Nanobody designs against a bacterial YcfA-like protein

The target was a YcfA-like protein from bacteria, possibly a single domain of it, and the binder was a 120-residue nanobody. All structures and binding outcomes below were computed, and none was measured.

Target sequence: MHRLNKIQKILKTYKLQVVNTKKGKHPFKVKGIILGTTRHHTYPLKVHGKNPEISKSYLNGIIEEFNLPGNAFTT

Starting nanobody: QVQLQESGGGLVQPGGSLRLSCAASGSISNWNRAGWYRQTPGNQRELVATITSLGRTDYADSLKGRFTISRENAENTVYLQMNSLKPEDTAIYYCKYRIVYAGGVVINYWGQGTQVTVSS

The two are predicted to dock like this:
């Protein structure tokens, strides 16, 4: 189980960032270069609050969308 | 350092089956994608199949239905089940792992290859 601030720390080790948007339904986004490519990507997180809990399905989505290793969030 | 050891190649008659194995030594806990490629003389290595760390598979269109990639979680081993083999499947088959390191560094590791020969 991971909260957003822990996720943000892990993502920085892969040069990805979590940004807070004031637009739309998704106040948070993961953005950066898809690993092993030159393509920038943005993946919205449909969560709210200061430090929300991030579901496993969102974590798996981040792994798939950015080519992260499968164990990215297990520590 | 990651080293890959392929096995299961050999001589088989048309219509036969083989199961290739790729065992990884060293730490692969940070792997992202593994796969099988094949190469015939005078040609580039071509994709056969891949499997992601979350279990998603992809296949070359011409091989879908005959070949199946799978992975044994406990053994760090990736398999290629090859059914209904044809002479055109004759090639050297290579295992590949894609490992993701801190800083977003991606390194591909290749095995030495295993020969598959389909001949009567």
């Amino acid at each position: 189980m991971h909260r957003l601030n822990k996720i943000q720390k892990i993502l920085k080790t892969y040069k990805l960032q979590v940004v807070n948007t004031k637009k739309g339904k998704h106040p948070f986004k993961v953005k950066g270069i898809i690993l092993g490519t030159t393509r920038h990507h943005t993946y919205p997180l449909k969560v709210h609050g200061k430090n929300p809990e991030i579901s496993k399905s969102y974590l798996n989505g981040i792994i798939e969308e950015f080519n992260l290793p499968g164990n990215a969030f297990t520590t | 350092q990651v080293q890959l050891q392929e096995s299961g190649g050999g001589l088989v008659q048309p219509g036969g089956s083989l199961r290739l194995s790729c065992a990884a030594s060293g730490s692969i806990s940070n792997w992202n994608r593994a796969g099988w490629y094949r190469q015939t003389p005078g040609n580039q290595r071509e994709l056969v199949a891949t499997i992601t760390s979350l279990g998603r598979t992809d296949y070359a269109d011409s091989l879908k239905g005959r070949f199946t990639i799978s992975r044994e979680n406990a053994e760090n081993t990736v398999y290629l089940q090859m059914n209904s083999l044809k002479p055109e499947d004759t090639a050297i088959y290579y295992c590949k792992y894609r490992i993701v390191y801190a800083g977003g560094v991606v390194i591909n590791y290749w095995g030495q290859g295993t020969q598959v020969t389909v001949s009567s």

Residues are numbered sequentially along each chain, not by an antibody scheme. The site on the target combined helical residues (Thr13, Tyr14, Asn60, Ile63, Glu64, Glu65) with loop residues (Lys15, Leu35, Gly36 and the stretch from Asn67 to Asn71). In the starting model, the nanobody's CDR1 lay along that stretch, CDR2 met Gly70 and the helix bearing Ile63, and CDR3 reached Thr13, Tyr14, Leu35, Gly36 and Pro69. Every change was made in the nanobody, and each design was built from and compared with the incumbent, the best design up to that point.

Design 1. Arg98→Trp, in CDR3, was predicted to be strongly beneficial and became the incumbent. The arginine had only grazed target Leu35 and Asn67, the tryptophan made no lasting contact, and binder Asn30 drew back from target Pro69. The contacts did not explain the gain. One possibility is that removing a positive charge with no partner on the target mattered more than adding the ring.

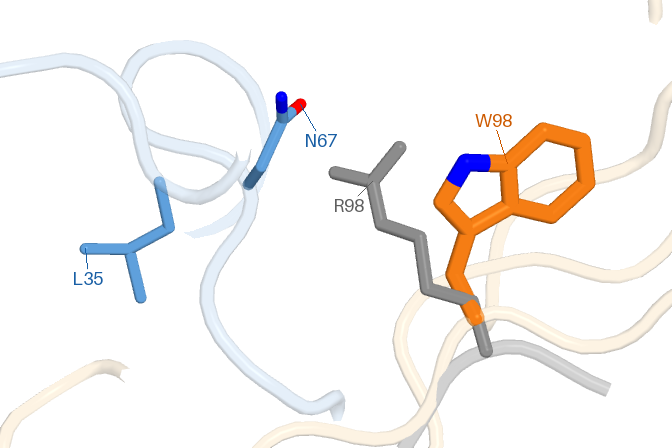
Arg98→Trp beside target Leu35 and Asn67, with the old side chain in gray, the new one in orange and target residues in blue. Here and below, any dashes link polar atoms that lie close in one sampled model; the description keeps to bonds found in a majority of the models.

Design 2. With Asn32→Ala and Arg33→Thr in CDR1 and Gly103→Asp and Gly104→Tyr in CDR3, predicted binding was greatly reduced. No reliable complex was modelled. Asn32 had hydrogen-bonded to the backbone of target Asn67 and Leu68, which an alanine side chain cannot do, and Arg33 had also bonded to Asn67. Both glycines had sat near target Thr13, Gly103 forming a backbone hydrogen bond. Any of the changes could have been responsible.

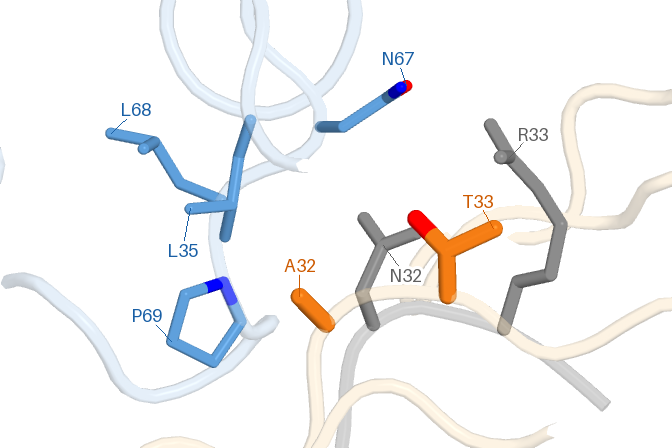
Asn32→Ala and Arg33→Thr with target Leu35, Asn67, Leu68 and Pro69.

Design 3. The CDR1 change Asn30→His was predicted to be strongly deleterious. Asn30 had made only light contact with target Pro69 and Asn71, yet the variant could not be placed with confidence. So slight a contact hardly accounted for this, though the larger ring may have crowded the target loop or altered the shape of CDR1.

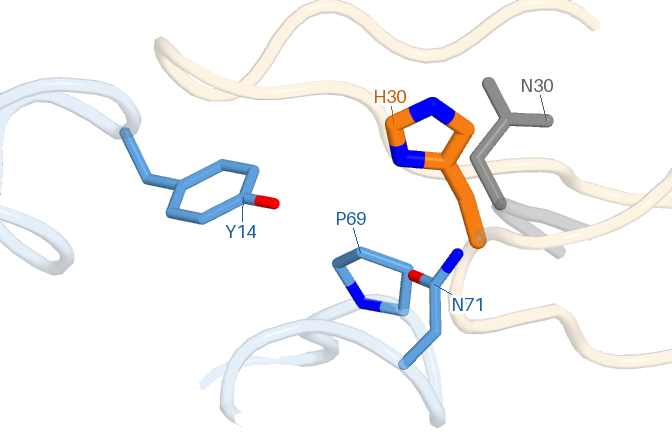
Asn30→His, overlaid on the incumbent's pose, near target Tyr14, Pro69 and Asn71.

Design 4. Ser29→Glu, also in CDR1, left predicted binding essentially unchanged and was not adopted. The backbone hydrogen bond to target Asn71 persisted, and binder Asn30 gained a bond to the same residue. A contact made through the backbone plausibly left the side chain free to vary.

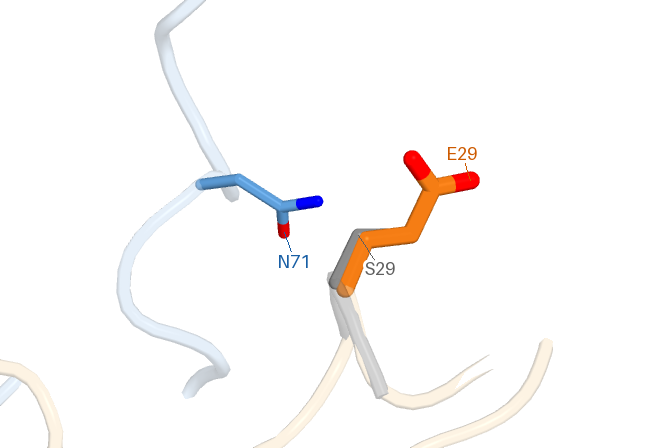
Ser29→Glu beside target Asn71.

Design 5. Arg33→Thr (CDR1), Thr52→Ser (CDR2), Ile99→Val and Val105→Lys (both CDR3) together reduced predicted binding sharply, leaving the pose uncertain. Of these residues, only Arg33 had engaged the target steadily, through its hydrogen bond to Asn67. Arg33→Thr was shared with design 2 but never tested alone, and the other changes could have disturbed the loops from within.

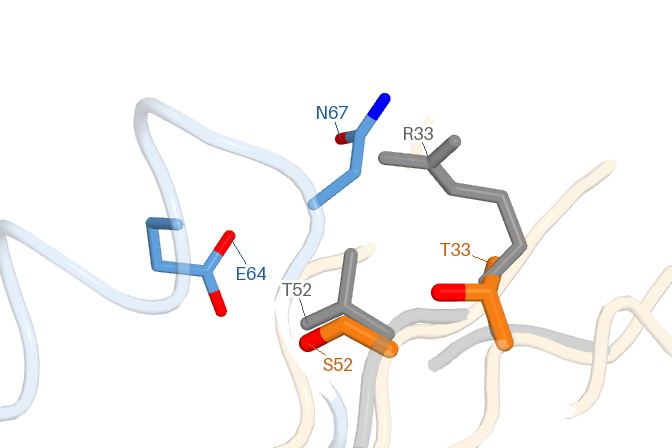
Arg33→Thr and Thr52→Ser, overlaid on the incumbent's pose, with target Glu64 and Asn67.

Design 6. The combination of Ser29→Glu and Arg33→Val (CDR1), Thr52→Gly (CDR2) and Trp98→Glu (CDR3) was predicted to be beneficial, and the new incumbent carried all four. Val33 rested against target Asn67 in place of the arginine's hydrogen bond, which was therefore dispensable here. Glu29 only brushed target Asn71, Glu98 lightly met Leu35 and Gly36, and position 52 still had no stable contact.

The surrounding interface shifted as well. Binder Asn30 bonded to target Asn71, Asn32 settled against Pro69, and Ser53 took over from Asn32 in bonding to the Leu68 backbone. Backbone bonds from binder Trp31 to target Gly70 and from binder Gly103 to target Thr13 were lost. No single change could be credited, although Ser29→Glu alone had been neutral.

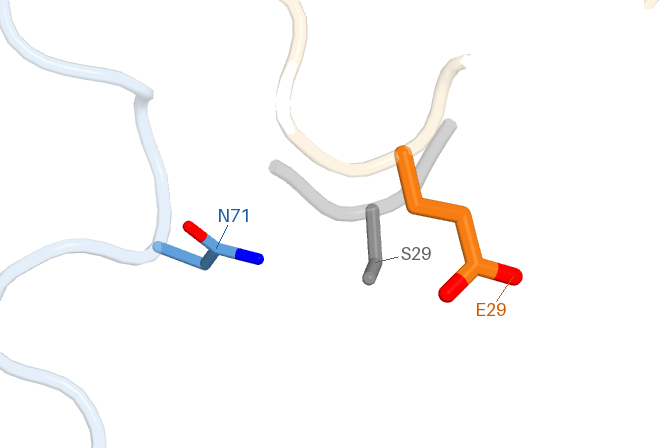
Ser29→Glu next to target Asn71.

Design 7. Predicted binding fell steeply with Leu54→Ala in CDR2. The leucine had lain against Asn60, Ile63 and Glu64 on the target helix, and without it no dependable pose emerged. A methyl group probably could not cover Ile63 and the neighboring side-chain carbons, which suggested that Leu54 was a hydrophobic anchor.

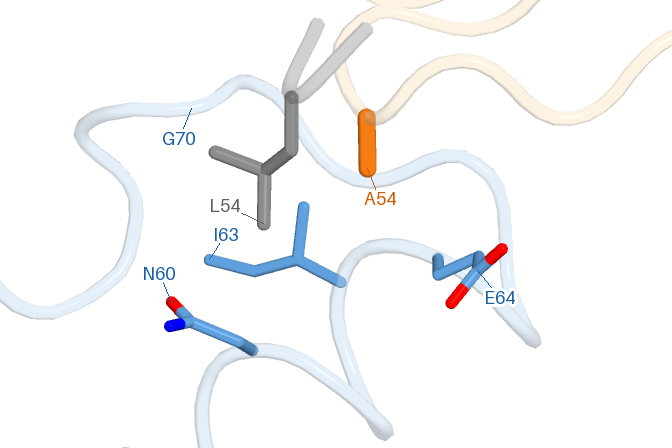
Leu54→Ala with target Asn60, Ile63, Glu64 and Gly70.

Design 8. Glu29→Ser and Trp31→Met (CDR1), Gly52→Thr (CDR2) and Glu98→Phe (CDR3) were jointly predicted to be highly deleterious, and the binder's placement became unclear. Glu29 had skimmed target Asn71, Trp31 Pro69 and Gly70, and Glu98 Leu35 and Gly36, while Gly52 had no steady partner. These marginal contacts did not explain the loss, so an effect on loop shape was possible.

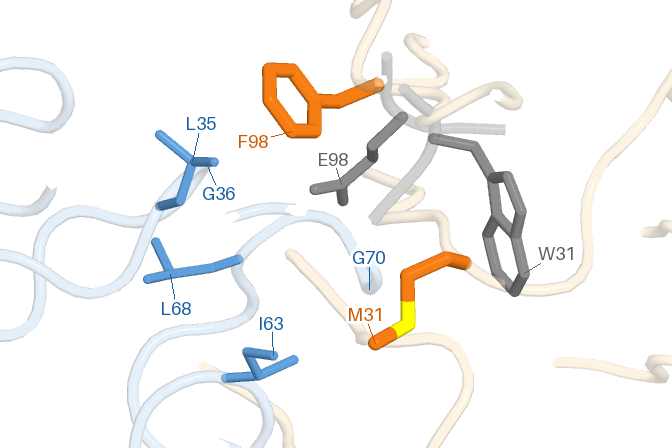
Glu98→Phe and Trp31→Met with target Leu35, Gly36, Ile63, Leu68 and Gly70.

Design 9. After Val106→Met in CDR3, predicted binding was much reduced. Methionine met target Leu35 and Gly36 just as valine had, but binder Asn32 no longer nestled against target Asn67. The longer, more flexible side chain may have shifted the fit of the neighboring loops, so hydrophobic character alone was apparently insufficient here.

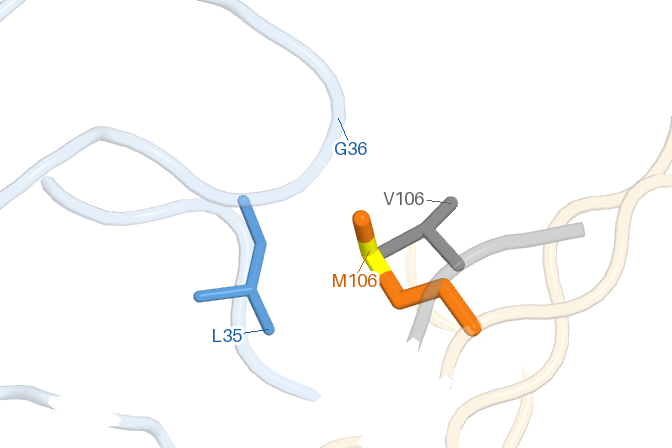
Val106→Met against target Leu35 and Gly36.

Design 10. Leu54→Pro and Arg56→Lys in CDR2, with Val100→Ile and Gly104→Ser in CDR3, were predicted to be strongly deleterious and yielded no trustworthy complex. In the incumbent, Arg56 lay along target Glu64 and formed a salt bridge with Glu65. Val100 contacted target Tyr14, Leu35 and Pro69, and Gly104 made a backbone bond to Thr13. Given design 7, losing Leu54 was a likely contributor, but the milder substitutions could not be judged separately.

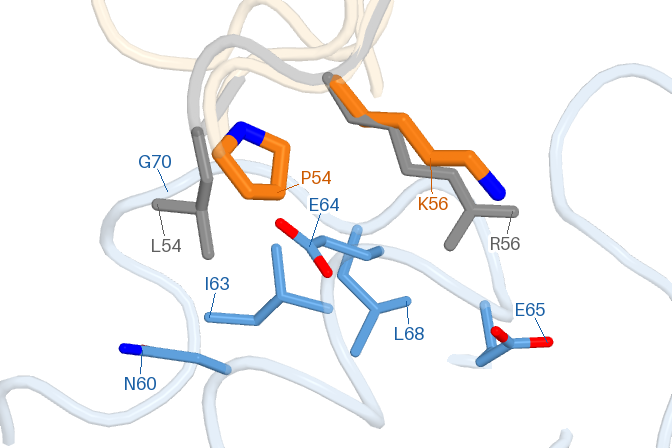
Leu54→Pro and Arg56→Lys, overlaid on the incumbent's pose, with target Asn60, Ile63, Glu64, Glu65, Leu68 and Gly70.

Design 11. Ser53→Asn, in CDR2, brought a large reduction in predicted binding. The serine had sat against target Pro69 and hydrogen-bonded to the backbone of Leu68 and Gly70, whereas the variant had no well-defined pose. Asparagine can also form hydrogen bonds, but its longer amide probably did not fit a space suited to a small hydroxyl.

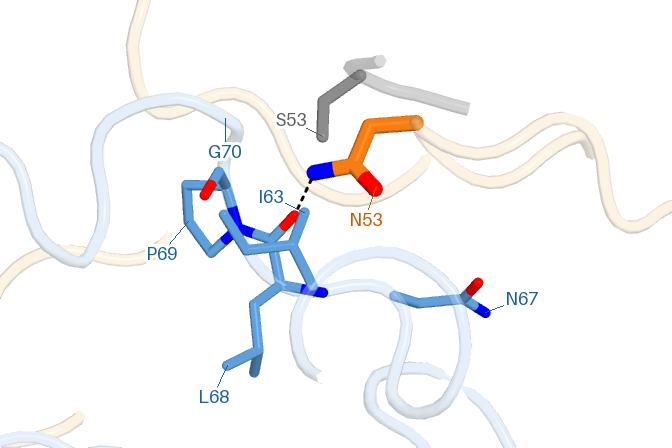
Ser53→Asn with target Ile63, Asn67, Leu68, Pro69 and Gly70.

Design 12. Combining Asn32→Tyr and Val33→Gln in CDR1 with Leu54→Thr and Arg56→His in CDR2 was predicted to be very deleterious. The complex could not be modelled reliably. The CDR1 pair had held the target loop around Asn67, and the CDR2 pair had held the adjacent helix. Histidine, shorter and mostly uncharged, would be a poor partner for target Glu65, but the individual effects were inseparable.

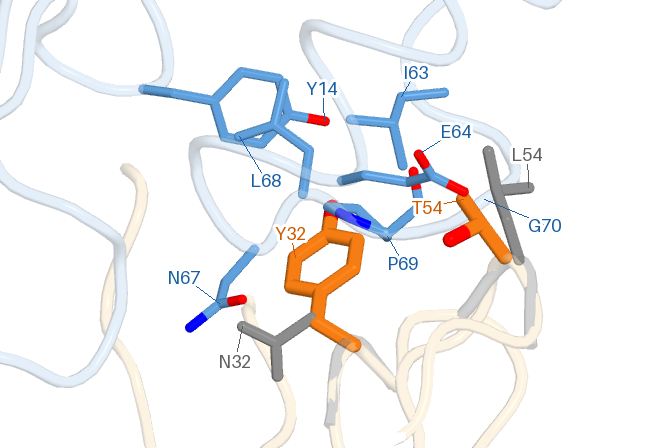
Asn32→Tyr and Leu54→Thr, overlaid on the incumbent's pose, with target Tyr14, Ile63, Glu64 and Asn67 through Gly70.

Design 13. Gly104→His, in CDR3, was predicted to be about neutral, and the incumbent stayed. The glycine's backbone hydrogen bond to target Thr13 gave way to side-chain contact with Tyr14 and Lys15. The position evidently had room for a ring, and the new contact may have roughly offset the lost bond.

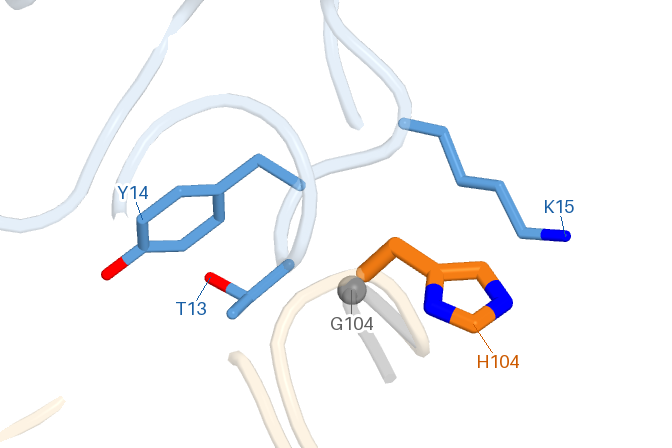
Gly104→His beside target Thr13, Tyr14 and Lys15.

Design 14. Predicted binding was reduced by Asn32→Ile in CDR1. Isoleucine kept the contacts with target Asn67, Leu68 and Pro69 and also reached Leu35, but lost the hydrogen bond to the Asn67 backbone. The added nonpolar contact apparently did not make up for the shape and polarity of asparagine.

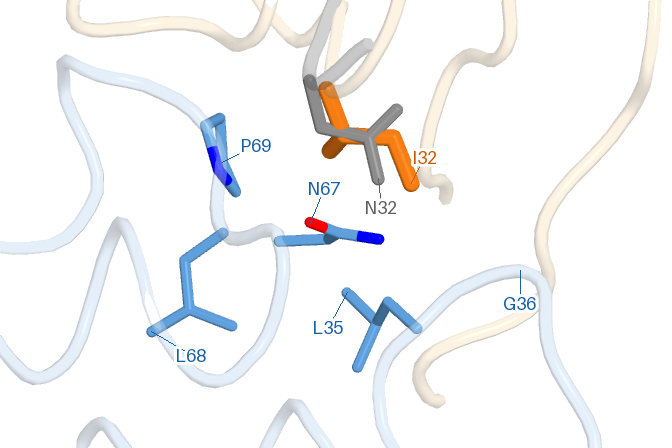
Asn32→Ile with target Leu35, Gly36, Asn67, Leu68 and Pro69.

Design 15. Gly104→Ala, in CDR3, improved predicted binding and was carried forward as the incumbent. Alanine traded the backbone bond to target Thr13 for contact with Tyr14 and Lys15. Histidine had made the same trade without a gain, so the contacts alone did not explain the difference. A methyl group may have fitted more snugly, steadying the loop without the cost of accommodating a polar ring.

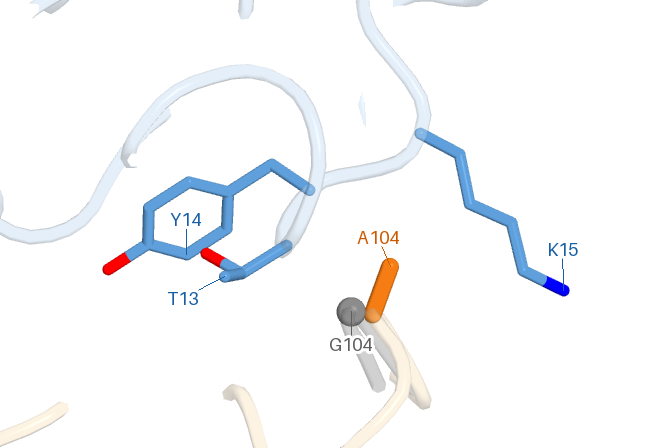
Gly104→Ala beside target Thr13, Tyr14 and Lys15.

Design 16. With Glu29→Tyr (CDR1), Leu54→Glu (CDR2), Gly103→Thr and Val106→Leu (both CDR3), predicted binding was severely reduced and no convincing pose remained. Glu29 had been marginal at target Asn71, as had Gly103 at Thr13 and Lys15. The likelier causes were an acid replacing Leu54 beside target Ile63 and Glu64, and a longer side chain against Leu35 and Gly36. Both positions had proved sensitive to single changes.

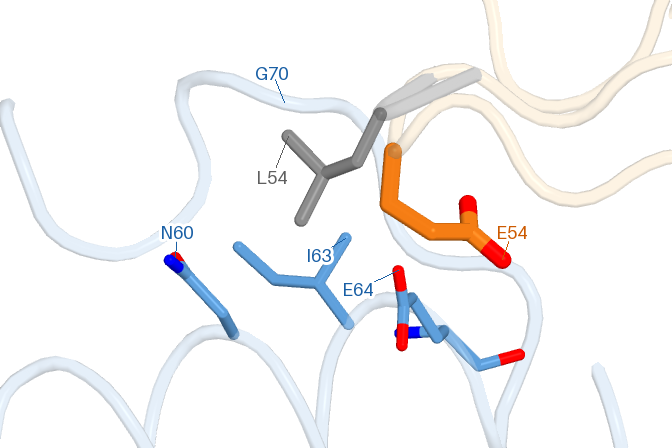
Leu54→Glu, overlaid on the incumbent's pose, with target Asn60, Ile63, Glu64 and Gly70.

Design 17. Val33→Phe, in CDR1, was predicted to be strongly deleterious. Valine had leaned on target Asn67, and the variant's position on the target was unresolved. Since the long but flexible arginine had been accommodated earlier, the difficulty may have been the ring's rigid bulk rather than its length.

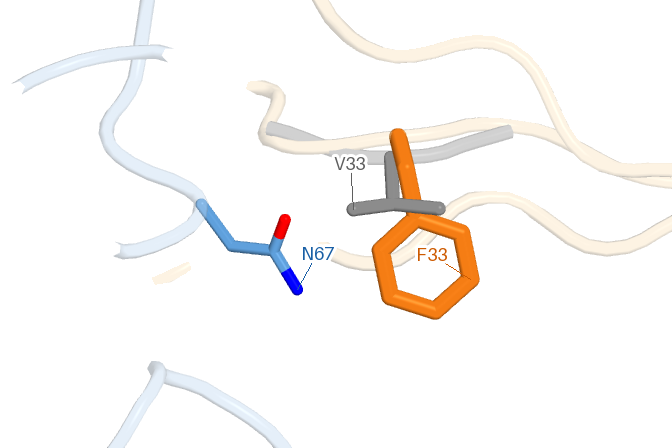
Val33→Phe, overlaid on the incumbent's pose, next to target Asn67.

Design 18. Asn32→His, in CDR1, reduced predicted binding. Histidine preserved the hydrogen bond to the target Asn67 backbone and the contacts from Asn67 to Pro69, and added Leu35, but binder Val33 lost its contact with Asn67. Keeping the bond was thus not enough. Isoleucine and histidine both reached Leu35 and both fared worse, suggesting that the space favored asparagine's compact shape.

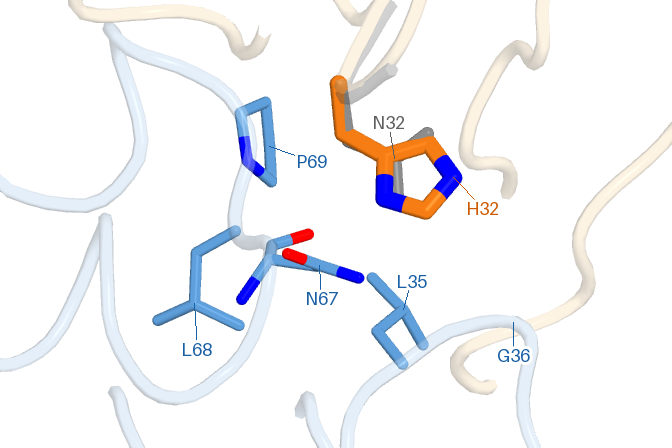
Asn32→His with target Leu35, Gly36, Asn67, Leu68 and Pro69.

Design 19. Trp31→Ile in CDR1, with Glu98→Gln, Val100→Phe and Val106→Tyr in CDR3, lowered predicted binding greatly and gave no credible complex. Trp31 and Glu98 had only grazed the target, whereas Val100 had fitted against target Tyr14, Leu35 and Pro69, and Val106 against Leu35 and Gly36. Aromatic rings may have overfilled that patch, though no change was isolated.

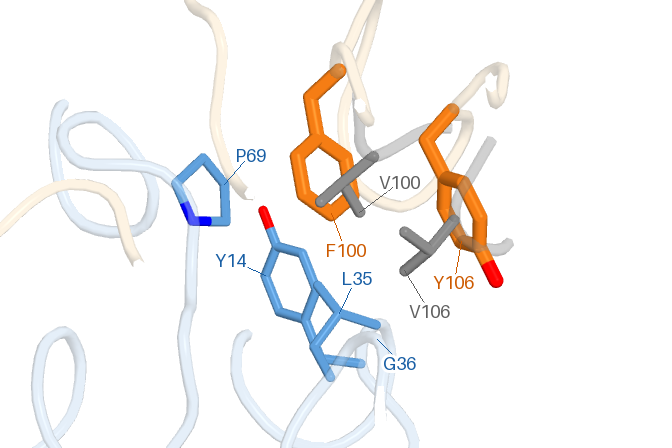
Val100→Phe and Val106→Tyr with target Tyr14, Leu35, Gly36 and Pro69.

Design 15 was the best overall, with a confidently modelled interface and predicted binding far better than the start. It differed from the starting nanobody by Ser29→Glu, Arg33→Val, Thr52→Gly, Arg98→Glu and Gly104→Ala.

Final nanobody: QVQLQESGGGLVQPGGSLRLSCAASGSIENWNVAGWYRQTPGNQRELVATIGSLGRTDYADSLKGRFTISRENAENTVYLQMNSLKPEDTAIYYCKYEIVYAGAVVINYWGQGTQVTVSS

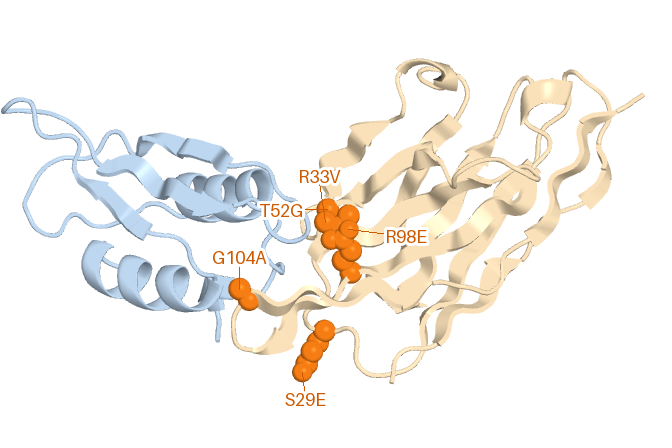
The whole final complex, with the target in pale blue, the binder in pale orange and side chains that differ from the start as orange spheres.

Along the target loop from Asn67 to Asn71, the predictions favored compact binder side chains: Asn32 and Ser53 hydrogen-bonding to the backbone, Asn30 bonding to Asn71, and Val33 against Asn67. On the adjoining target helix they favored the hydrophobic Leu54 over Ile63, with the positively charged Arg56 paired to Glu65. In CDR3 they favored small nonpolar residues, with Val100 and Val106 around target Leu35 and Ala104 against Tyr14 and Lys15. Arg56 and Val100 were never changed alone, so the case for them rested mainly on their modelled contacts.

Binder position 29 tolerated serine or glutamate, and position 98 was predicted to do better without its original arginine. The predictions argued against trimming Leu54, enlarging Asn30, Asn32, Ser53 or Val106, and placing a phenyl ring at position 33. Overall, they favored small, closely fitting side chains around one larger hydrophobic anchor.